Scientist: The binder covers a helical surface of the CarD-like protein from Thomasclavelia, where nonpolar side chains lie among charged ones.

The target sequence is: MYKIGDTVLYGREGVCKIKDIVTRKLNNIDKQYYFLTPLDDHITILVPTDNEEALSKMRKVLSKKDIYELIKTMPDNETIWINDKNIRKQKYNDIINHGNHEQLVKLTKTLYLNKQKQEKAGKKFHVQDQHFLQTAEKMLYDEFCHTLNLKPEQILPFILETLKEN

The starting minibinder, 73 residues long, is: EREREREREREERLIARFRTAPDESEFFDAVVALAREMKVSSRARFRIALLFAYGGLSPEDVIEEMRRAAREQ

Folding the sequences together gives this model.
Amino acid sequence: MYKIGDTVLYGREGVCKIKDIVTRKLNNIDKQYYFLTPLDDHITILVPTDNEEALSKMRKVLSKKDIYELIKTMPDNETIWINDKNIRKQKYNDIINHGNHEQLVKLTKTLYLNKQKQEKAGKKFHVQDQHFLQTAEKMLYDEFCHTLNLKPEQILPFILETLKEN
Amino acid sequence: EREREREREREERLIARFRTAPDESEFFDAVVALAREMKVSSRARFRIALLFAYGGLSPEDVIEEMRRAAREQ
């Protein structure tokens, strides 16, 4: 499904490169693994090529065209706030680990707008929701910077210009 | 001291420019200039850009987020 050299989004680890496809013995049985390395880390993640649950966490990174289209949809995205703390914990974890980029954007929008609403009402934003927001933002940030090959000072003008063209 | 006062004056002029921008292009130029003046990090600039994409936020909400981001530096 994926090849050596491919860049993927993997679970909450974010943007990773497939450095190799290796075979290792486990209980005297040869098993094949993707050898993933996060772009901003030195760790290695082994993903069994025959494990459907682990593979469900792998998603292709966006092309430049895909990012342009994604940005244009953001103003019209519906929010996905869930009042029940336990239900939203499950749903938001699922989005971070398995969700497509549209779902990740909807999540960040939802959490940020809810944060603003709560703070204006004198309430404190839940620590776990803040963590979800930070994680999803970092995943999107890393992917945008990687795919667009932008210098730090270029990200804000790029997004604003893309929104203006809408 | 005096350097801080000069920086605050530049910041206030950029905020005023942002609030009085006649069109979206001037508005975005002011936002970019303000982020540069306040030395907001690349990741924080991404967050601020997303605020514009989300819609429904006032200029004051954006200014407050910009100031929060600058304090994190």

Colleague: All structures and binding outcomes here are computed, not measured. Each mutant of the binder is built on, and compared with, the best design so far, called the reference.

Scientist: Take phenylalanine 28 to tyrosine with tyrosine 54 to phenylalanine. Binder Phe28, in helix 2, rests on target Leu160 and Lys164. Binder Tyr54, in helix 3, meets target Thr108, Lys109 and Tyr112, hydrogen bonding to Thr108 and, through its backbone, to Lys109.

Colleague: Predicted binding is essentially unchanged. Tyr28 keeps the same partners, while Phe54 loses the hydrogen bonds and target Tyr112 but reaches Met74. Nonpolar contact may offset the losses.

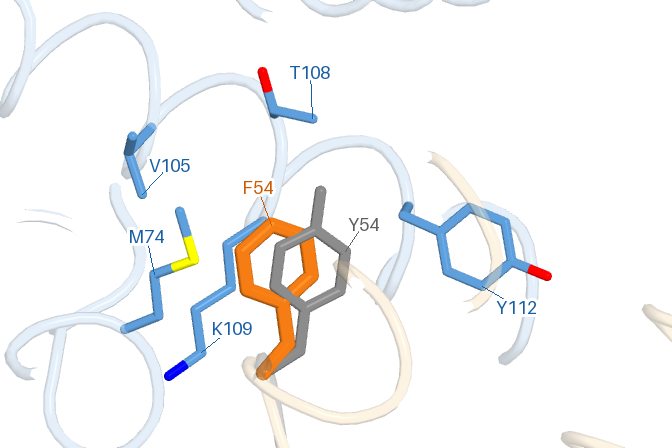
Tyrosine 54 to phenylalanine near target Met74, Thr108 and Lys109, with the old side chain gray, the new orange and target residues blue. Dashes in these pictures mark polar contacts in a single prediction; the description keeps to bonds found in a majority of the models.

Scientist: What about leucine 50 to methionine, tyrosine 54 to phenylalanine and leucine 57 to methionine? Leu50 touches target Met74, and Leu57, in a loop, touches target Leu113.

Colleague: The calculation has no clear preference, so the reference stays. Met50 and Phe54 both meet target Met74, Met57 loses steady contact, and binder Arg43 gains a salt bridge to target Glu137. These changes may cancel.

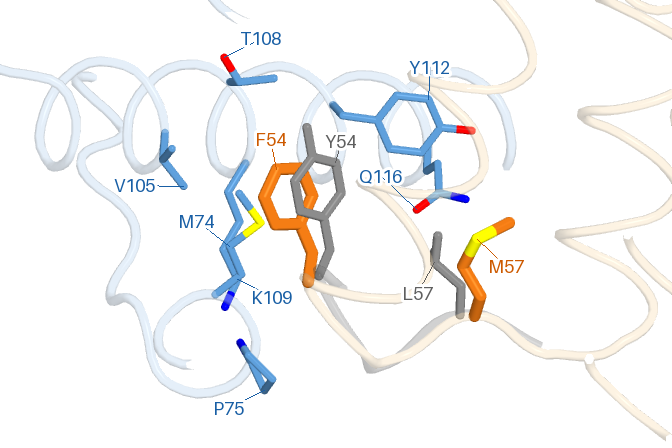
Tyrosine 54 to phenylalanine and leucine 57 to methionine, with target Met74, Lys109 and Tyr112.

Scientist: And arginine 43 to aspartate with arginine 47 to asparagine? Arg43 lies along target Lys138 and Tyr141 and hydrogen bonds to the Gln134 backbone; Arg47 leans on target Glu137.

Colleague: Predicted binding is greatly reduced. Asp43 retains only Tyr141, although Asn47 hydrogen bonds to Glu137. Removing positive charges and adding a negative one near that glutamate probably makes a poor electrostatic match.

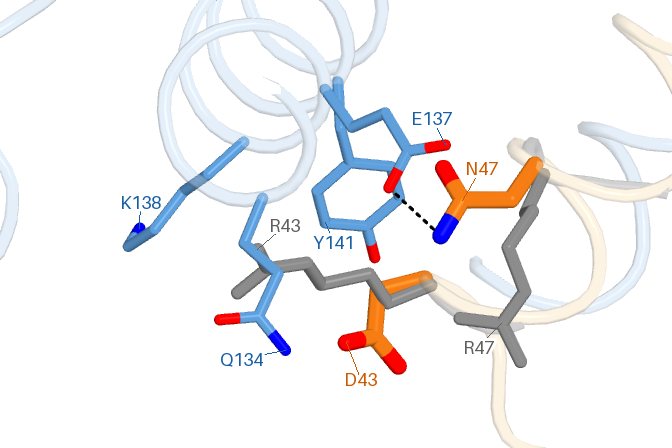
Arginine 43 to aspartate and arginine 47 to asparagine, with target Gln134, Glu137, Lys138 and Tyr141.

Scientist: Consider phenylalanine 28 to isoleucine, arginine 45 to phenylalanine and arginine 68 to asparagine. Arg45 grazes target Glu153, Ile155 and Leu156, while Arg68, in helix 4, pairs with target Glu119.

Colleague: This mutant is disfavored by the calculation. Phe45 settles against target Pro152, Glu153 and Leu156, but Ile28 trades target Lys164 for Pro157, Asn68 loses the salt bridge, and binder Val32 loses its packing. The new ring apparently cannot repay those losses.

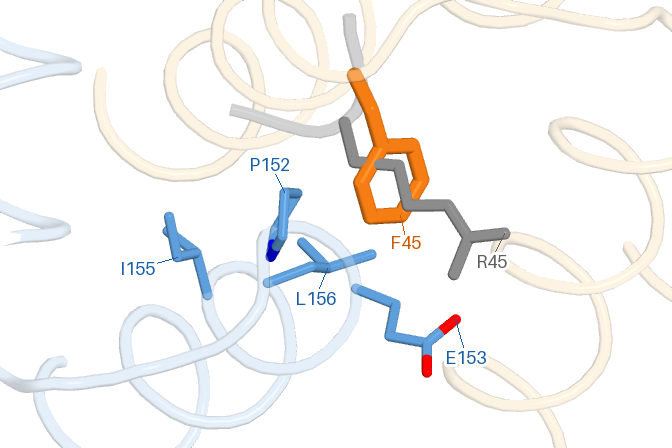
Arginine 45 to phenylalanine, with target Pro152, Glu153 and Leu156.

Scientist: How about glutamate 24 to arginine and serine 42 to glycine? Glu24, in helix 2, touches target Lys164. Ser42, in helix 3, hydrogen bonds to target Tyr141 and the Pro152 backbone.

Colleague: Predicted binding is improved, and this becomes the reference. Both new residues only brush the target, but binder Arg43 pairs with target Glu137, binder Arg45 reaches target Glu153, and binder Tyr54 reaches target Met74. Glycine may let the helix seat differently, though neither edit is tested alone.

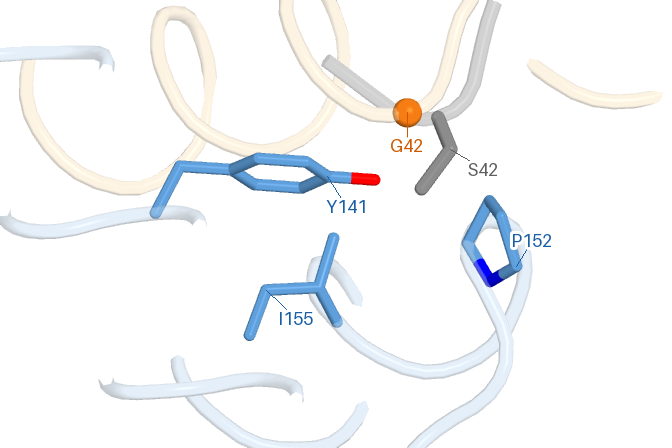
Serine 42 to glycine, with target Tyr141, Pro152 and Ile155.

Scientist: Now serine 25 to aspartate, alanine 49 to glycine and leucine 50 to methionine? Ser25 hydrogen bonds to target Lys164, Ala49 sits against target Leu156 and Ile159, and Leu50 meets target Met74.

Colleague: The calculation favors it, so all three edits join the reference. Asp25 forms a salt bridge with Lys164, which binder Arg24 now touches too. Gly49 makes little contact, and Met50 stays on Met74. The charge pair is a plausible contributor, but the credit cannot be divided.

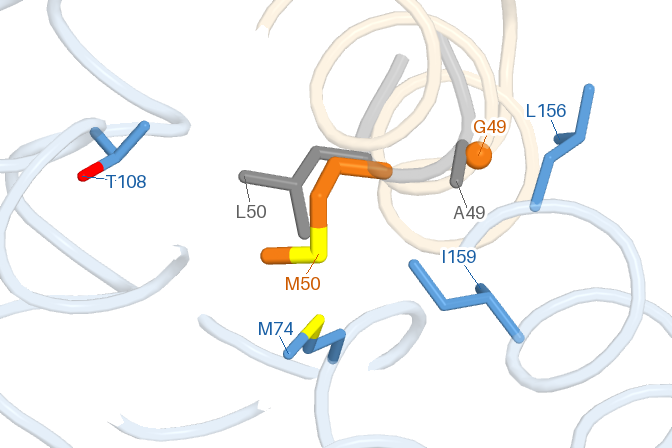
Alanine 49 to glycine and leucine 50 to methionine, with target Met74, Leu156 and Ile159.

Scientist: What do phenylalanine 28 to tyrosine and tyrosine 54 to phenylalanine do on this reference? Tyr54 still touches target Thr108, Lys109 and Tyr112, but no longer hydrogen bonds to Thr108.

Colleague: They leave predicted binding about the same. Tyr28 stays on target Leu160 and Lys164; Phe54 exchanges target Tyr112 and the backbone hydrogen bond for Met74. Neither position seems to depend much on a hydroxyl.

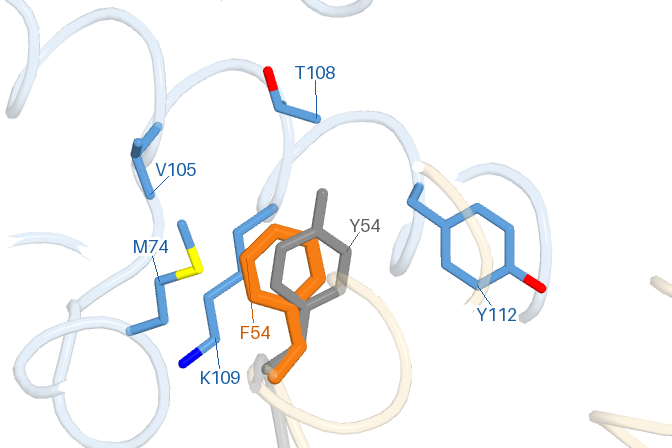
Tyrosine 54 to phenylalanine, with target Met74, Thr108, Lys109 and Tyr112.

Scientist: And phenylalanine 28 to tyrosine with arginine 68 to lysine? Arg68 pairs with target Glu119 but also lies near the positive Lys115.

Colleague: Neither mutant nor reference is favored by the calculation. Lys68 keeps the salt bridge without the close approach to Lys115, and Tyr28 keeps the ring's contacts. Either positive side chain appears adequate opposite Glu119.

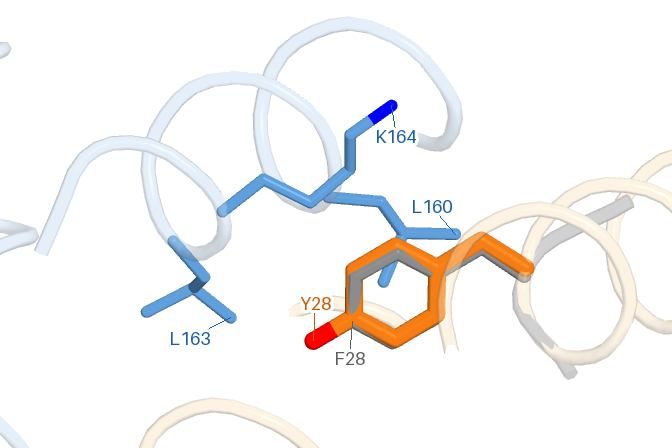
Phenylalanine 28 to tyrosine, with target Leu160, Leu163 and Lys164.

Scientist: Take arginine 17 to glutamate, valine 40 to leucine and tyrosine 54 to phenylalanine. Neither Arg17, in helix 1, nor Val40, in a loop, steadily touches the target.

Colleague: Predicted binding is reduced. Glu17 and Leu40 remain out of contact, Phe54 again trades target Tyr112 for Met74, and binder Glu65 loses its hydrogen bond and packing with Tyr112. Since earlier mutants tolerate Phe54, the other edits may act indirectly, but the contacts don't show how.

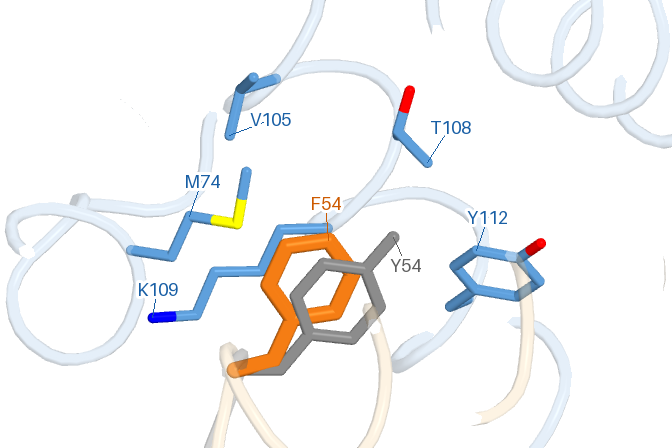
Tyrosine 54 to phenylalanine, with target Met74, Val105 and Tyr112.

Scientist: What of aspartate 25 to tryptophan, glycine 42 to tyrosine and arginine 45 to valine? Asp25 pairs with target Lys164, Gly42 skims target Tyr141, Pro152 and Ile155, and Arg45 meets target Glu153.

Colleague: The calculation strongly disfavors it. The binder shifts, with Tyr42 against target Pro152 and Glu153, Val45 on target Leu156, and Trp25 without a steady partner. Bulk at position 42 may displace the helix, compounding the lost salt bridge.

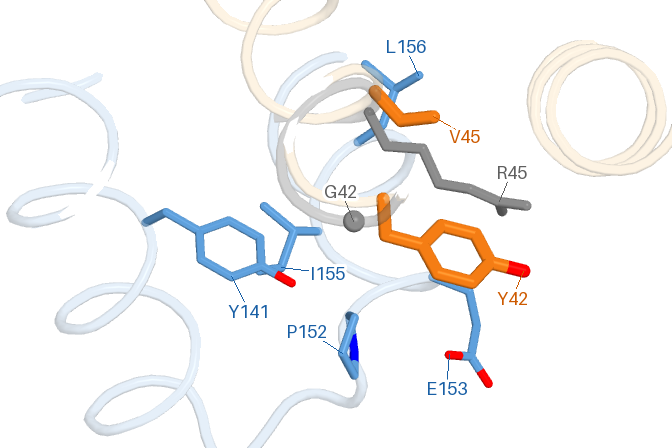
Glycine 42 to tyrosine and arginine 45 to valine, with target Pro152, Glu153 and Leu156.

Scientist: Next, phenylalanine 46 to glutamine and leucine 51 to valine? In helix 3, Phe46 nestles among target Glu137, Leu140, Tyr141, Phe144, Ile155 and Ile159, while Leu51 touches target Tyr112.

Colleague: There is a large reduction in predicted binding. Gln46 retains only Tyr141 and Ile155, Val51 still reaches Tyr112, and binder Arg43 loses its salt bridge. A polar amide is probably a poor substitute for a ring in this largely hydrophobic pocket.

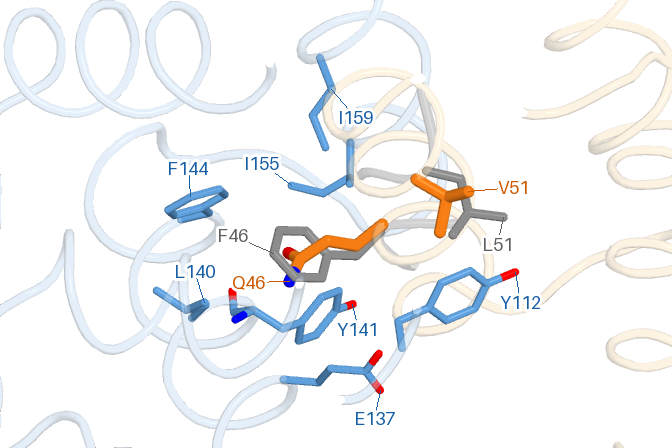
Phenylalanine 46 to glutamine and leucine 51 to valine, with target Tyr112, Tyr141, Phe144 and Ile155.

Scientist: Consider phenylalanine 28 to tyrosine, alanine 44 to lysine and tyrosine 54 to leucine. Ala44 has no lasting contact, whereas Tyr54 spans target Thr108, Lys109 and Tyr112.

Colleague: It is disfavored by the calculation. Leu54 holds only Lys109, Lys44 finds no partner, and Tyr28 sits as before. Leucine likely covers this target helix less well than a flat ring.

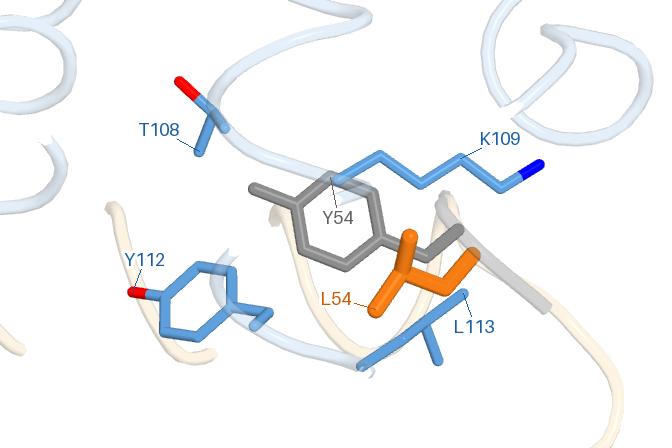
Tyrosine 54 to leucine, with target Thr108, Lys109 and Tyr112.

Scientist: Suppose tyrosine 54 to leucine comes with arginine 43 to lysine? Arg43 bonds to both target Glu137 and the Gln134 backbone.

Colleague: That reduces predicted binding. Lys43 lies against target Glu137, Lys138 and Tyr141 without either bond, and Leu54 exchanges target Thr108 for Leu113. Arginine's branched tip may bridge partners that lysine cannot, though losing the ring could also explain the result.

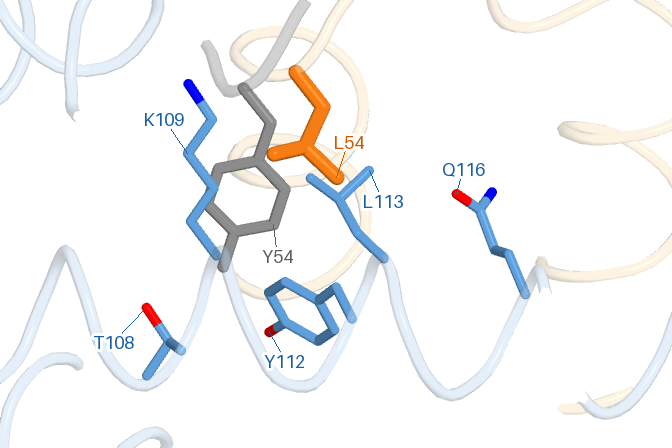
Tyrosine 54 to leucine, with target Lys109, Tyr112 and Leu113.

Scientist: How about valine 32 to serine and aspartate 61 to alanine? Val32, in helix 2, covers target Leu156 and Pro157; Asp61, in helix 4, pairs with target Lys120.

Colleague: Predicted binding is sharply reduced. Ser32 hardly reaches the nonpolar patch, and Ala61 cannot form the salt bridge. Losing support on both helices may be the cause, with each edit's share unknown.

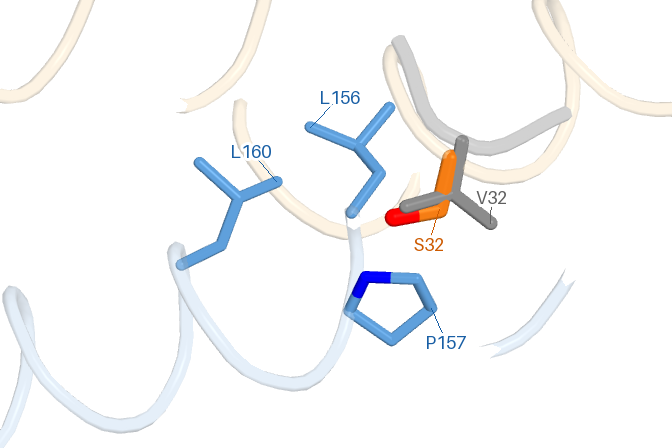
Valine 32 to serine, with target Leu156, Pro157 and Leu160.

Scientist: And aspartate 61 to glutamate with glutamate 65 to arginine? Glu65 lies against target Tyr112 and hydrogen bonds to it.

Colleague: The calculation disfavors this pair. Glu61 preserves the bridge to target Lys120, and Arg65 keeps a hydrogen bond to Tyr112, but neither it nor binder Tyr54 rests against that ring. Poorer coverage of Tyr112 is a likely cost, perhaps along with added positive charge near the target's lysines.

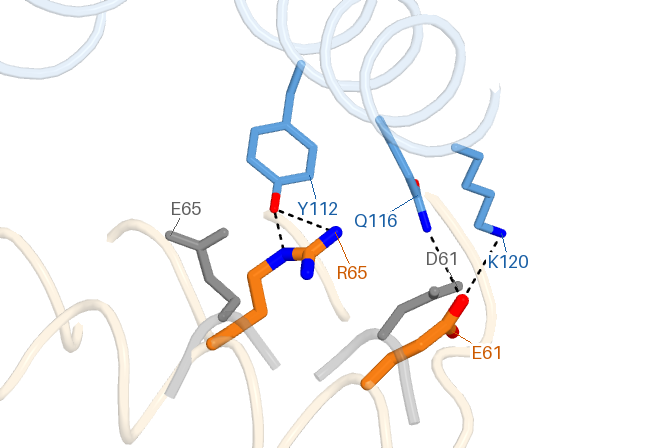
Glutamate 65 to arginine and aspartate 61 to glutamate, with target Tyr112, Gln116 and Lys120.

Scientist: What about phenylalanine 28 to tyrosine and arginine 47 to lysine? In this reference, Arg47 forms a salt bridge with target Glu137.

Colleague: Predicted binding is effectively unchanged. Lys47 keeps that bridge and touches target Tyr112, Tyr28 keeps its partners, and binder Arg43 loses its own bridge. Charge may matter more than shape at position 47.

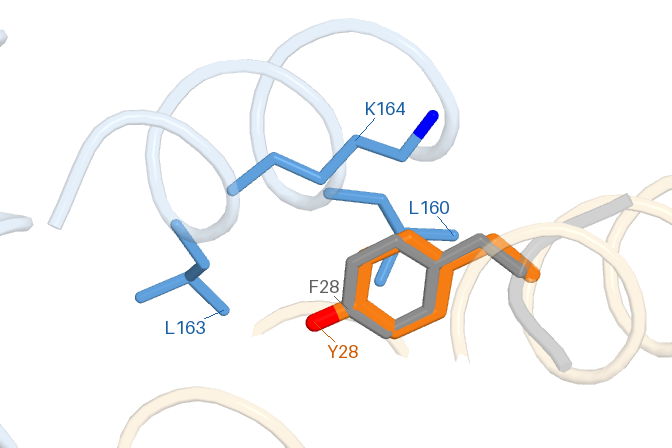
Phenylalanine 28 to tyrosine, with target Leu160 and Lys164.

Scientist: Take methionine 50 to leucine, tyrosine 54 to lysine and glutamate 65 to leucine. Met50 meets target Met74, while Tyr54 and Glu65 share target Tyr112.

Colleague: This mutant has reduced predicted binding. Leu50 touches target Met74 and Thr108, Lys54 lies by target Lys109 and Leu113, and Leu65 meets Tyr112 without a hydrogen bond. Replacing a ring with a positive charge beside Lys109 plausibly contributes.

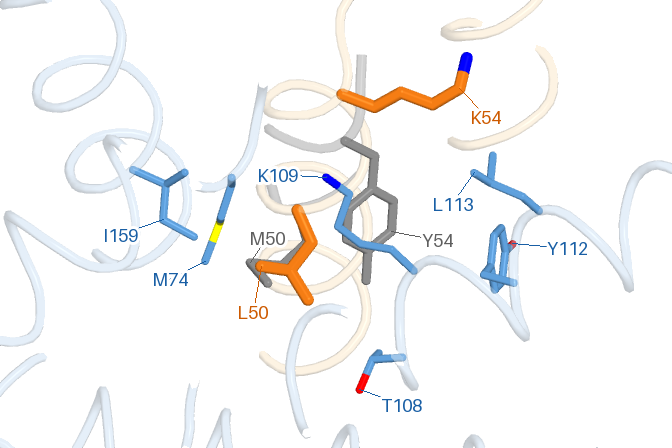
Tyrosine 54 to lysine and methionine 50 to leucine, with target Met74, Thr108, Lys109 and Leu113.

Scientist: Now arginine 45 to glutamine, arginine 47 to leucine and phenylalanine 52 to tyrosine? The old residues touch target Glu153, Glu137 and Leu160, respectively.

Colleague: It is heavily disfavored by the calculation. Gln45 moves to target Leu156, Leu47 touches target Tyr112 and Glu137 with no salt bridge, and Tyr52 moves to target Leu163. Binder Met50 also leaves target Met74. Lost charge pairing and disturbed packing probably add up.

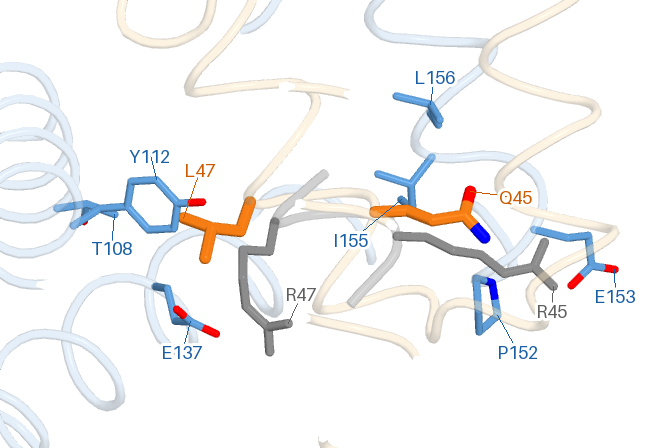
Arginine 45 to glutamine and arginine 47 to leucine, with target Tyr112, Glu137, Glu153 and Leu156.

Scientist: And phenylalanine 18 to leucine with tyrosine 54 to phenylalanine? Phe18, in helix 1, has no stable target partner; Tyr54 lies across target Thr108, Lys109 and Tyr112.

Colleague: Predicted binding is improved, making this the reference. Phe54 keeps those neighbors and adds target Met74 and Val105, while binder Arg47 leaves target Glu137 for Tyr112. Leu18 stays off the interface. Since no earlier Phe54 mutant is favored, Leu18 may adjust the binder's fold so the ring fits more fully.

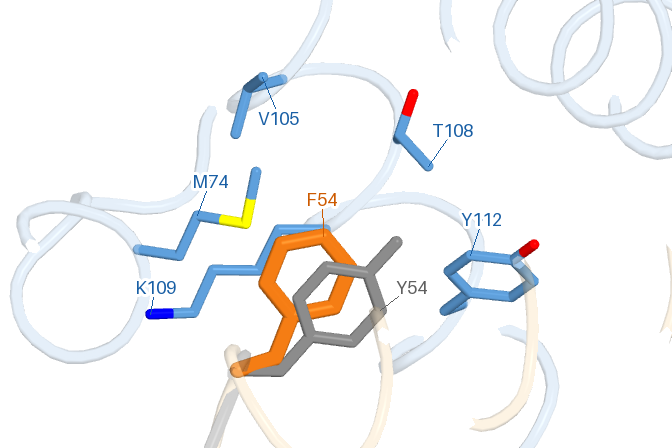
Tyrosine 54 to phenylalanine, with target Met74, Val105, Thr108, Lys109 and Tyr112.

Scientist: Which design is best overall?

Colleague: That one, with a confidently modelled interface and predicted binding greatly improved over the start. It carries Leu18, Arg24, Asp25, Gly42, Gly49, Met50 and Phe54.

Its sequence is: EREREREREREERLIARLRTAPDRDEFFDAVVALAREMKVSGRARFRIGMLFAFGGLSPEDVIEEMRRAAREQ

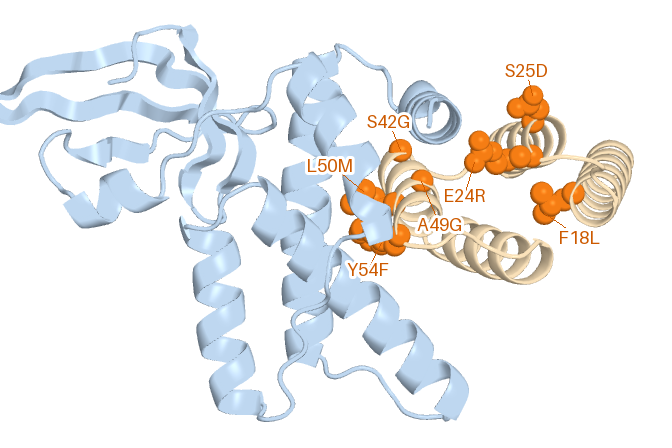
The whole final complex, with the target pale blue, the binder pale orange and side chains that differ from the start as orange spheres.

Scientist: So what does this target want from a binder?

Colleague: The predictions favor a nonpolar center: binder Phe46 in the pocket around target Tyr141 and Phe144, an aromatic ring at 54 against target Thr108 and Lys109, and Val32 with rings at 28 and 52 covering target Pro157 and Leu160. Around it they favor complementary charges, with Asp25 facing target Lys164, Arg43 facing target Glu137, and arginine or lysine at 68 facing target Glu119. The favored designs also keep positive residues at 45 and 47 and acidic ones at 61 and 65, and the best has glycine at 42 and 49.

Because the edits come in groups, each rule is an inference. The calculation argues against mutants with polar residues at binder positions 32 or 46, bulk at 42, negative charge at 43, or leucine or lysine replacing the ring at 54.